Editing a nanobody against a bacterial RelE/ParE family toxin

The target, a type II toxin-antitoxin system RelE/ParE family toxin: MENLRLTKQALGQLKKLNKSDKNTAKNIKSVLLSLNSGNITGEVLQGYSSFFKIRIGKFRLIHTTIDGILIVAIIEKRETVYKTFKHLVKNSDFLNL

The starting nanobody: QVQLQESGGGSVQAGGSLKLSCAASGRAFYLYTIGWFRQAPGQDREFVATITNDGRTNYADSVKGRFTISRDNAKNTGYLQMNSLKPEDTAVYYCAAGLFNLSEDPEDYQYWGQGTQVTVSS

Predicted complex (target, then binder):
């Protein structure tokens, strides 16, 4: 947990899910623990070799590592995750923590 | 927020060489794909070369075998070695950075330098 951070977008999504879909939020938190411990790794994101994707039910989690810190870049529904990610990486510096 | 600044441009005779540099400031340069584009007066911006964060490259057909793209992540700098220069290589050369790999499309690059002039005389 000390070496894992969420972006503003990712944290906002998790907070929303804690209110609207607690089972999915619990599953995402379990994935965060497994990522932080090194027990799991995402698949390389197609077209973005600095990023990795994990499937969590209907959701996708995209992560990267900056200076030894694991960054959860986006948590988003499967249907919109690529569109949201493409938008954020082109139009803003969303990796600011 | 990445800022890019090109250097190394100038005038050279046909058959000569130049090496362009793209100095980056800002966070996490090593995550970015670096691209070089060029624009001659009255022309659209044209793809030249690109290199991913892990060293994979792609070149425009017009420069293959003559130009070599490289990078030094420790120095936050990208490079374009241009050999066997021709008058048609005359243009303003732009360095660009984006997170999408190996793209020839300028729209896939979020950050751009101000450009450096390269002039190749007959």

The site spans three stretches of the target: the loop from Gly47 to Phe51, the strand from Thr64 to Ile66 with the following Asp67, and the helical Val89 to Asn91 with the tail beyond. Numbering is sequential along each chain and follows no antibody scheme.

At the start, the binder's CDR1 reaches target Ser50, Ile66 and Asp67, while CDR2 hydrogen-bonds to target Ser49 and Ser50. CDR3 covers target Gly47, Tyr48, Phe51 and Val89, and its Asp108 forms a salt bridge with target Lys90. All structures here are computed, so every effect on binding is a prediction rather than a measurement. Each design applies its edits to the running best nanobody.

1. Tyr111Glu, in CDR3, is predicted to be deleterious. The tyrosine has no persistent contact with the target, and the edited design cannot be placed reliably, so the contacts offer no explanation. The starting design remains the running best.

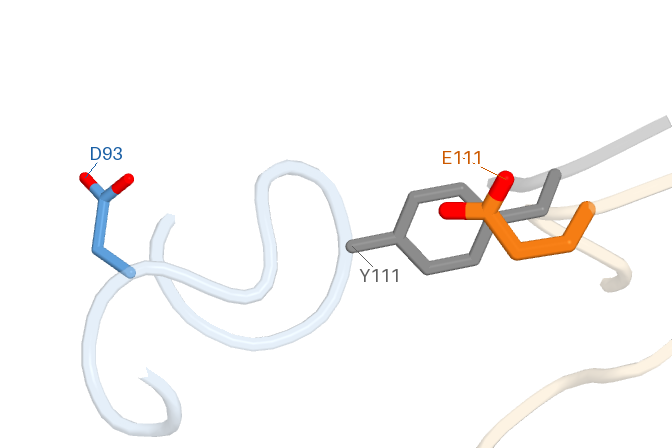
Tyr111Glu is shown with target Asp93, with the old side chain gray, the new one orange and the target blue. The close-ups each come from a single predicted structure, whose polar contacts are dashed; the text follows the consensus of the predictions, so the two can differ.

2. Phe100Lys, in CDR3, greatly improves predicted binding and gives a new running best. The phenylalanine lies against target Gly47 and Tyr48, whereas lysine keeps only Tyr48. Elsewhere, binder Tyr111 gains a hydrogen bond to the backbone of target Ser92. A flexible chain may cover the target's ring while letting CDR3 settle differently, though the contacts hardly explain so large a gain.

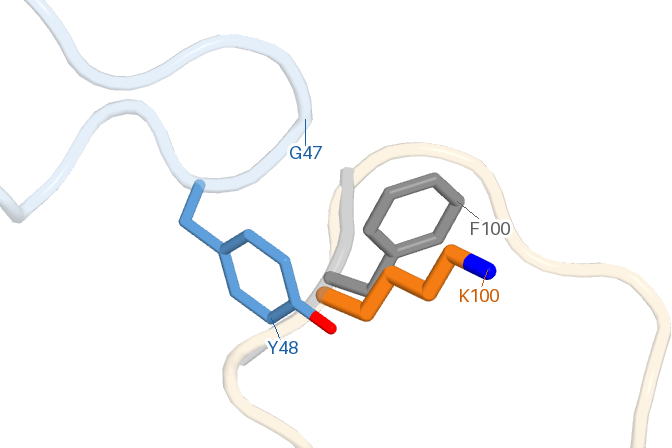
Phe100Lys is shown beside target Gly47 and Tyr48.

3. Tyr30Asp/Leu99His/Tyr111Ala has a negative predicted effect. In CDR1, Asp30 loses the tyrosine's hydrogen bonds to target Asp67. In CDR3, His99 keeps target Phe51 but trades Val89 for Tyr48, and Ala111 gives up the bond to target Ser92. Binder Ala28 picks up target Ile66, but any of the losses could outweigh that.

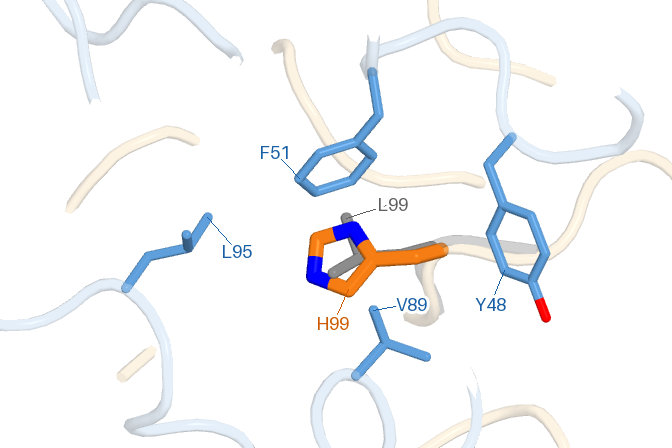
Leu99His is shown among target Tyr48, Phe51, Val89 and Leu95.

4. Gln110Arg, in CDR3, is predicted to be beneficial and is carried forward. Glutamine rests against target Val89 and Lys90. Arginine instead hydrogen-bonds to the Lys90 backbone, runs along target Asn91 and Ser92, and forms a salt bridge with target Asp93. Binder Tyr111 switches from Ser92 to a hydrogen bond with that same aspartate, and binder Ala28 meets target Ile66. Length and positive charge both seem to suit this acidic tail.

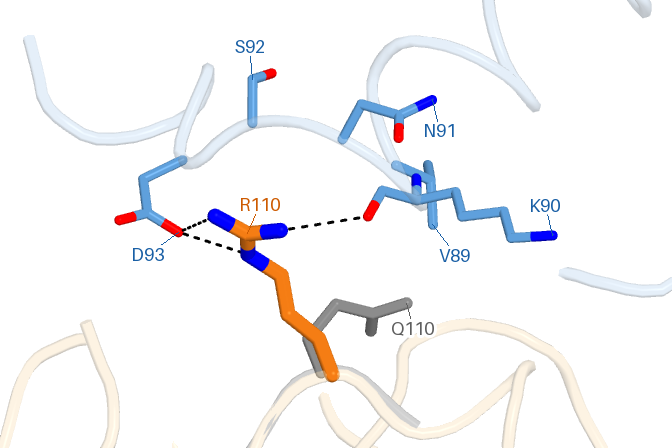
Gln110Arg is shown along target Val89 to Asp93.

5. With Arg110Glu, predicted binding is reduced. Glutamate only grazes target Val89 and Lys90, losing the backbone hydrogen bond and the salt bridge, and binder Tyr111 also lets go of target Asp93. A carboxylate cannot donate arginine's hydrogen bonds and is probably repelled by the aspartate.

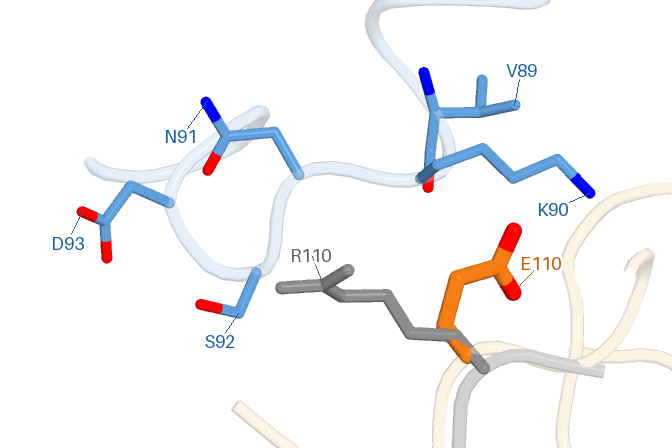
Arg110Glu is shown along target Val89 to Asp93.

6. For Asn101Tyr, in CDR3, the predicted effect is negative. Asparagine nestles against target Gly47 to Ser49, hydrogen-bonding to the backbones of Tyr48 and Ser49 and to the serine's side chain. Tyrosine keeps the main-chain bond to target Gly47 but loses those others. The loop appears to favor a short polar group that a bulky ring cannot imitate.

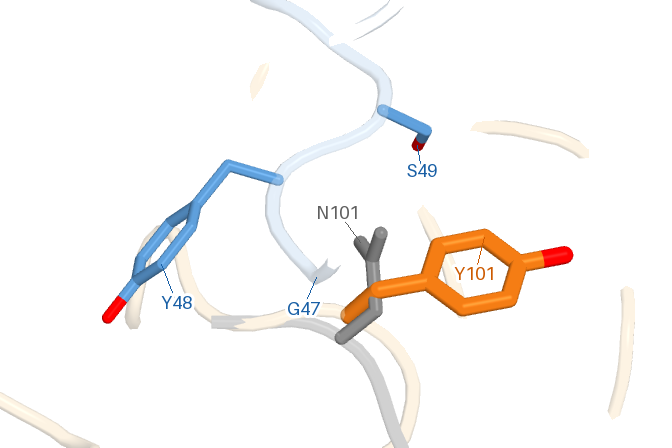
Asn101Tyr is shown with target Gly47, Tyr48 and Ser49.

7. Tyr30Ile/Lys100Phe/Arg110Asp is predicted to be strongly deleterious. No dependable binding arrangement emerges, so the new contacts are unknown. The edits remove the tyrosine that bonds to target Asp67, undo design 2 and replace the partner of target Asp93 with an acid. Each is a plausible cost, but their shares cannot be separated.

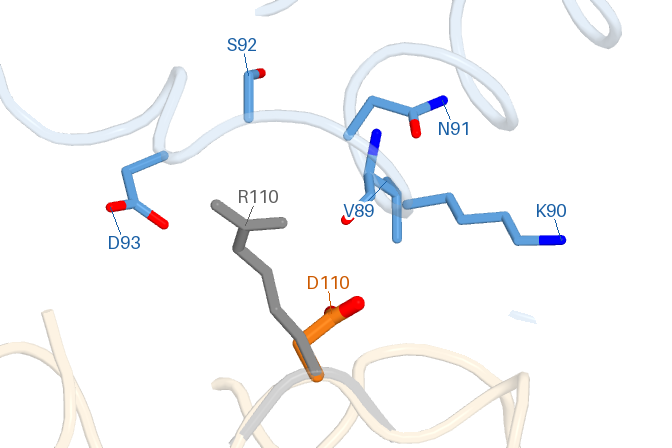
Arg110Asp is shown with target Val89 to Asp93, with the variant laid onto the earlier design's pose.

8. Leu31Asn, in CDR1, reduces predicted binding. Asparagine keeps the contacts with target Ser50 and adds hydrogen bonds to target Thr64 and the Thr65 backbone. However, leucine's nonpolar contact with target Ile66 goes, as do the bonds from binder Tyr30 to target Asp67. New hydrogen bonds must pay for displacing water, and these apparently do not make up for the losses.

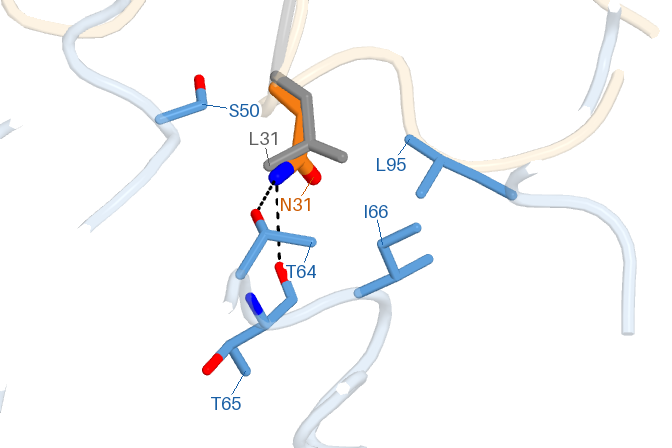
Leu31Asn is shown among target Ser50, Thr64, Thr65, Ile66 and Leu95.

9. Arg56Trp, in CDR2, has a large negative predicted effect. Arginine hydrogen-bonds to target Ser49, while tryptophan finds no lasting contact. A rigid ring may be a poor match for this polar spot, although the lost bond alone does not account for the size of the drop.

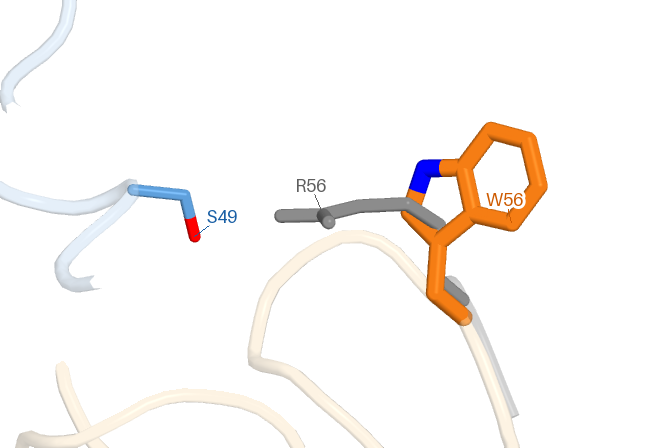
Arg56Trp is shown with target Ser49.

10. Thr33Ser/Asp54Gly/Asn101Asp improves predicted binding and becomes the running best. Position 33, in CDR1, has no stable target contact before or after, and Gly54, in CDR2, gives up only a faint touch on target Ser49. Asp101, nearly the same shape as asparagine, preserves the whole network with target Gly47 to Ser49. Its charge might strengthen those hydrogen bonds, but no new contact explains the gain, and no single edit can take the credit.

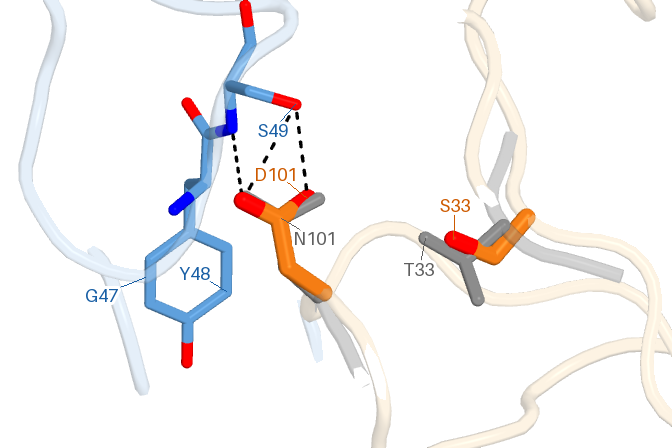
Asn101Asp and Thr33Ser are shown with target Gly47, Tyr48 and Ser49.

11. With Leu99Ile, predicted binding is sharply reduced. Leucine sits against target Phe51, Val89 and Phe94. Isoleucine keeps the first two and adds target Tyr48 and Phe85, but loses Phe94. Since the two side chains are similarly hydrophobic, shape is the likely issue: branching closer to the backbone may fit this patch less well, even while touching more residues.

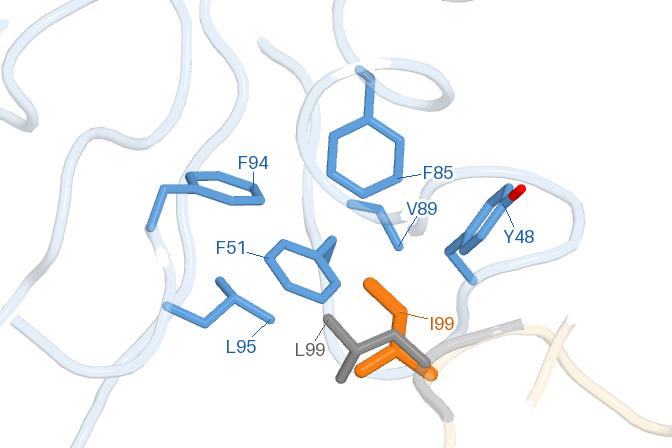
Leu99Ile is shown among target Tyr48, Phe51, Phe85, Val89, Phe94 and Leu95.

12. Arg110Gly is predicted to be deleterious. In the running best, arginine bonds to the backbones of target Lys90 and Ser92 and pairs with target Asp93. Glycine does none of this, and binder Tyr111 exchanges its bond to Asp93 for simple contact with Ser92. The arginine seems to help hold the tail in place for its neighbor.

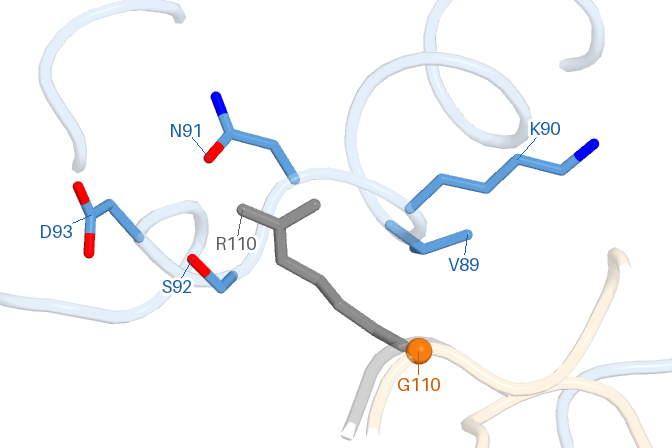
Arg110Gly is shown along target Val89 to Asp93.

13. Asn53His, in CDR2, is predicted to be roughly neutral, and the running best keeps asparagine. Hydrogen bonds to target Ser49 and Ser50 give way to packing against the same serines. Either the ring's contact compensates, or those bonds contribute little.

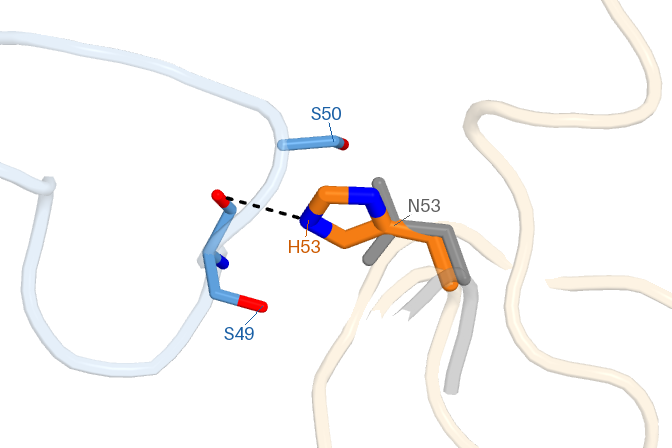
Asn53His is shown beside target Ser49 and Ser50.

14. For Tyr30Asp/Leu31Tyr/Tyr32Ala, all in CDR1, the predicted effect is negative. Asp30 bonds to the backbone of target Asp67 but no longer to its side chain. Tyr31 keeps its main-chain bond to target Ser50 and touches target Ile66 and Leu95, while Ala32 loses a slight contact with that leucine. Binder Ala28 shifts from target Ile66 to Asp67, and binder Arg110 loses its salt bridge, suggesting that the combined disturbance spreads beyond CDR1.

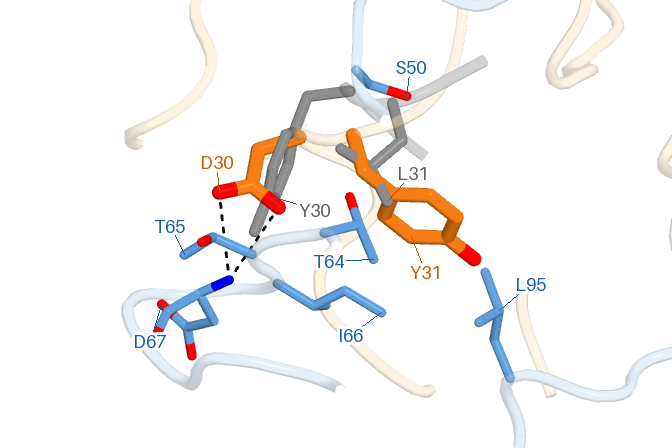
Leu31Tyr and Tyr30Asp are shown with target Ser50, Thr64 to Asp67, and Leu95.

15. Leu99Pro is predicted to be highly deleterious. Proline contacts target Tyr48 and Val89 but leaves Phe51 and Phe94, and the salt bridge from binder Arg110 to target Asp93 disappears. Its short ring probably underfills the hydrophobic patch while constraining the CDR3 backbone.

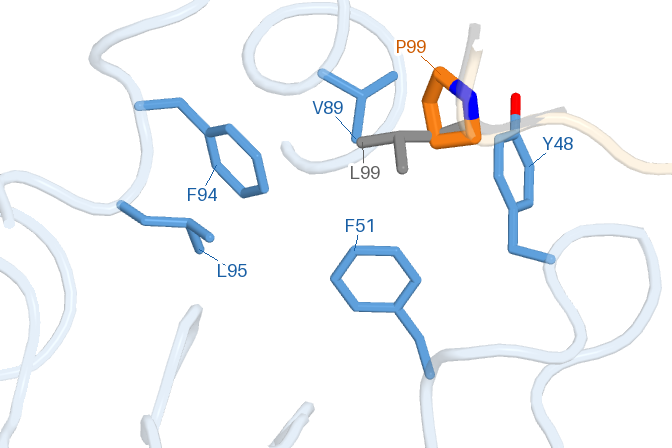
Leu99Pro is shown among target Tyr48, Phe51, Val89, Phe94 and Leu95.

16. Tyr30Ser/Lys100Pro/Arg110Gln reduces predicted binding. Ser30 loses target Asp67 and merely brushes Ser50, while Pro100 still meets target Tyr48. Gln110 retains a bond to the target Lys90 backbone, but neither it nor binder Tyr111 holds target Asp93. Releasing both aspartates is a plausible cause, though the proline may also contribute.

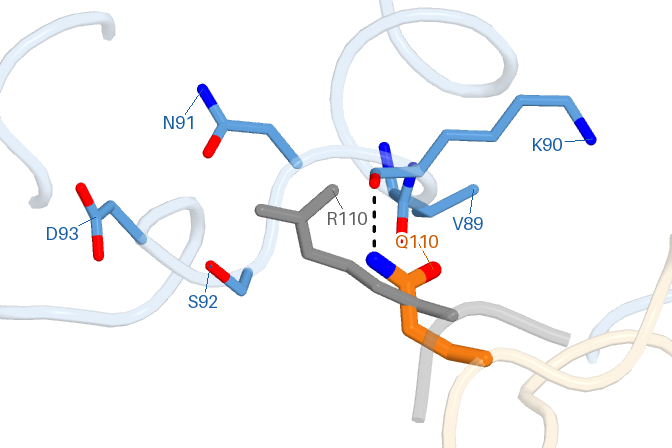
Arg110Gln is shown along target Val89 to Asp93.

17. Ala28Ser/Leu31Phe/Asp108Arg has a strongly negative predicted effect. In the running best, binder Ala28 and Leu31 both lean on target Ile66, and binder Asp108 only skims target Lys90. The edited complex is too uncertain to read contacts from, so a poorer fit in CDR1 and the charge reversal in CDR3 remain guesses.

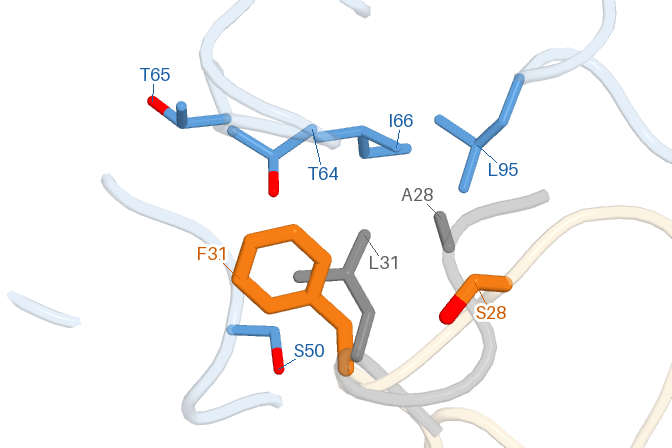
Leu31Phe and Ala28Ser are shown with target Ser50, Thr64 to Ile66, and Leu95.

18. Tyr30Ser/Gly54Ser/Lys100Leu is predicted to be deleterious. Neither serine engages the target consistently, so the bonds to target Asp67 are lost. Leu100 touches target Gly47 as well as Tyr48, and binder Leu99 also reaches that tyrosine, but binder Asp101 loses its bond to the Tyr48 backbone. The added nonpolar contact apparently fails to offset the polar losses, with no one edit isolated as the cause.

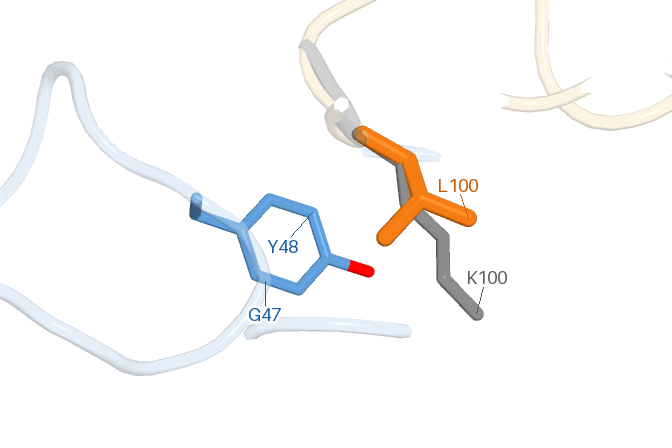
Lys100Leu is shown beside target Gly47 and Tyr48.

The overall best is design 10, which carries Thr33Ser/Asp54Gly/Phe100Lys/Asn101Asp/Gln110Arg relative to the start. Its predicted binding is greatly improved, and its interface is modeled with confidence.

Its sequence: QVQLQESGGGSVQAGGSLKLSCAASGRAFYLYSIGWFRQAPGQDREFVATITNGGRTNYADSVKGRFTISRDNAKNTGYLQMNSLKPEDTAVYYCAAGLKDLSEDPEDYRYWGQGTQVTVSS

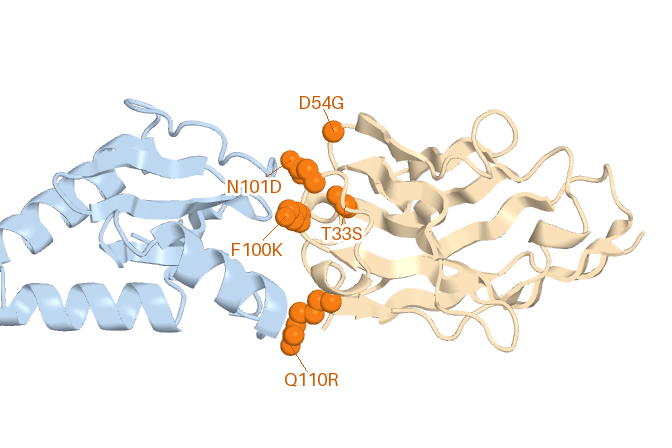
The final complex is shown with the target pale blue, the binder pale orange and the side chains that differ from the start as orange spheres.

For this target, the predictions favor a binder anchored through CDR3. They prefer leucine at 99 against target Phe51, Val89 and Phe94, lysine over phenylalanine at 100 beside target Tyr48, and a short hydrogen-bonding residue, aspartate or asparagine, at 101 against target Gly47 to Ser49. Arginine at 110 and tyrosine at 111 together hold target Asp93. In CDR1, they favor Leu31 on target Ile66 and probably Tyr30 on target Asp67, although that tyrosine is only ever changed alongside other residues. In CDR2, position 53 tolerates histidine, while Arg56 is much preferred to tryptophan, even though its bond to target Ser49 is not among the final contacts.

The predictions argue against isoleucine or proline at binder position 99, a bulky ring at 101, asparagine at 31, glutamate at 111 and loss of the positive charge at 110. Extra contacts are a poor guide here, since several designs add them and still lose predicted binding.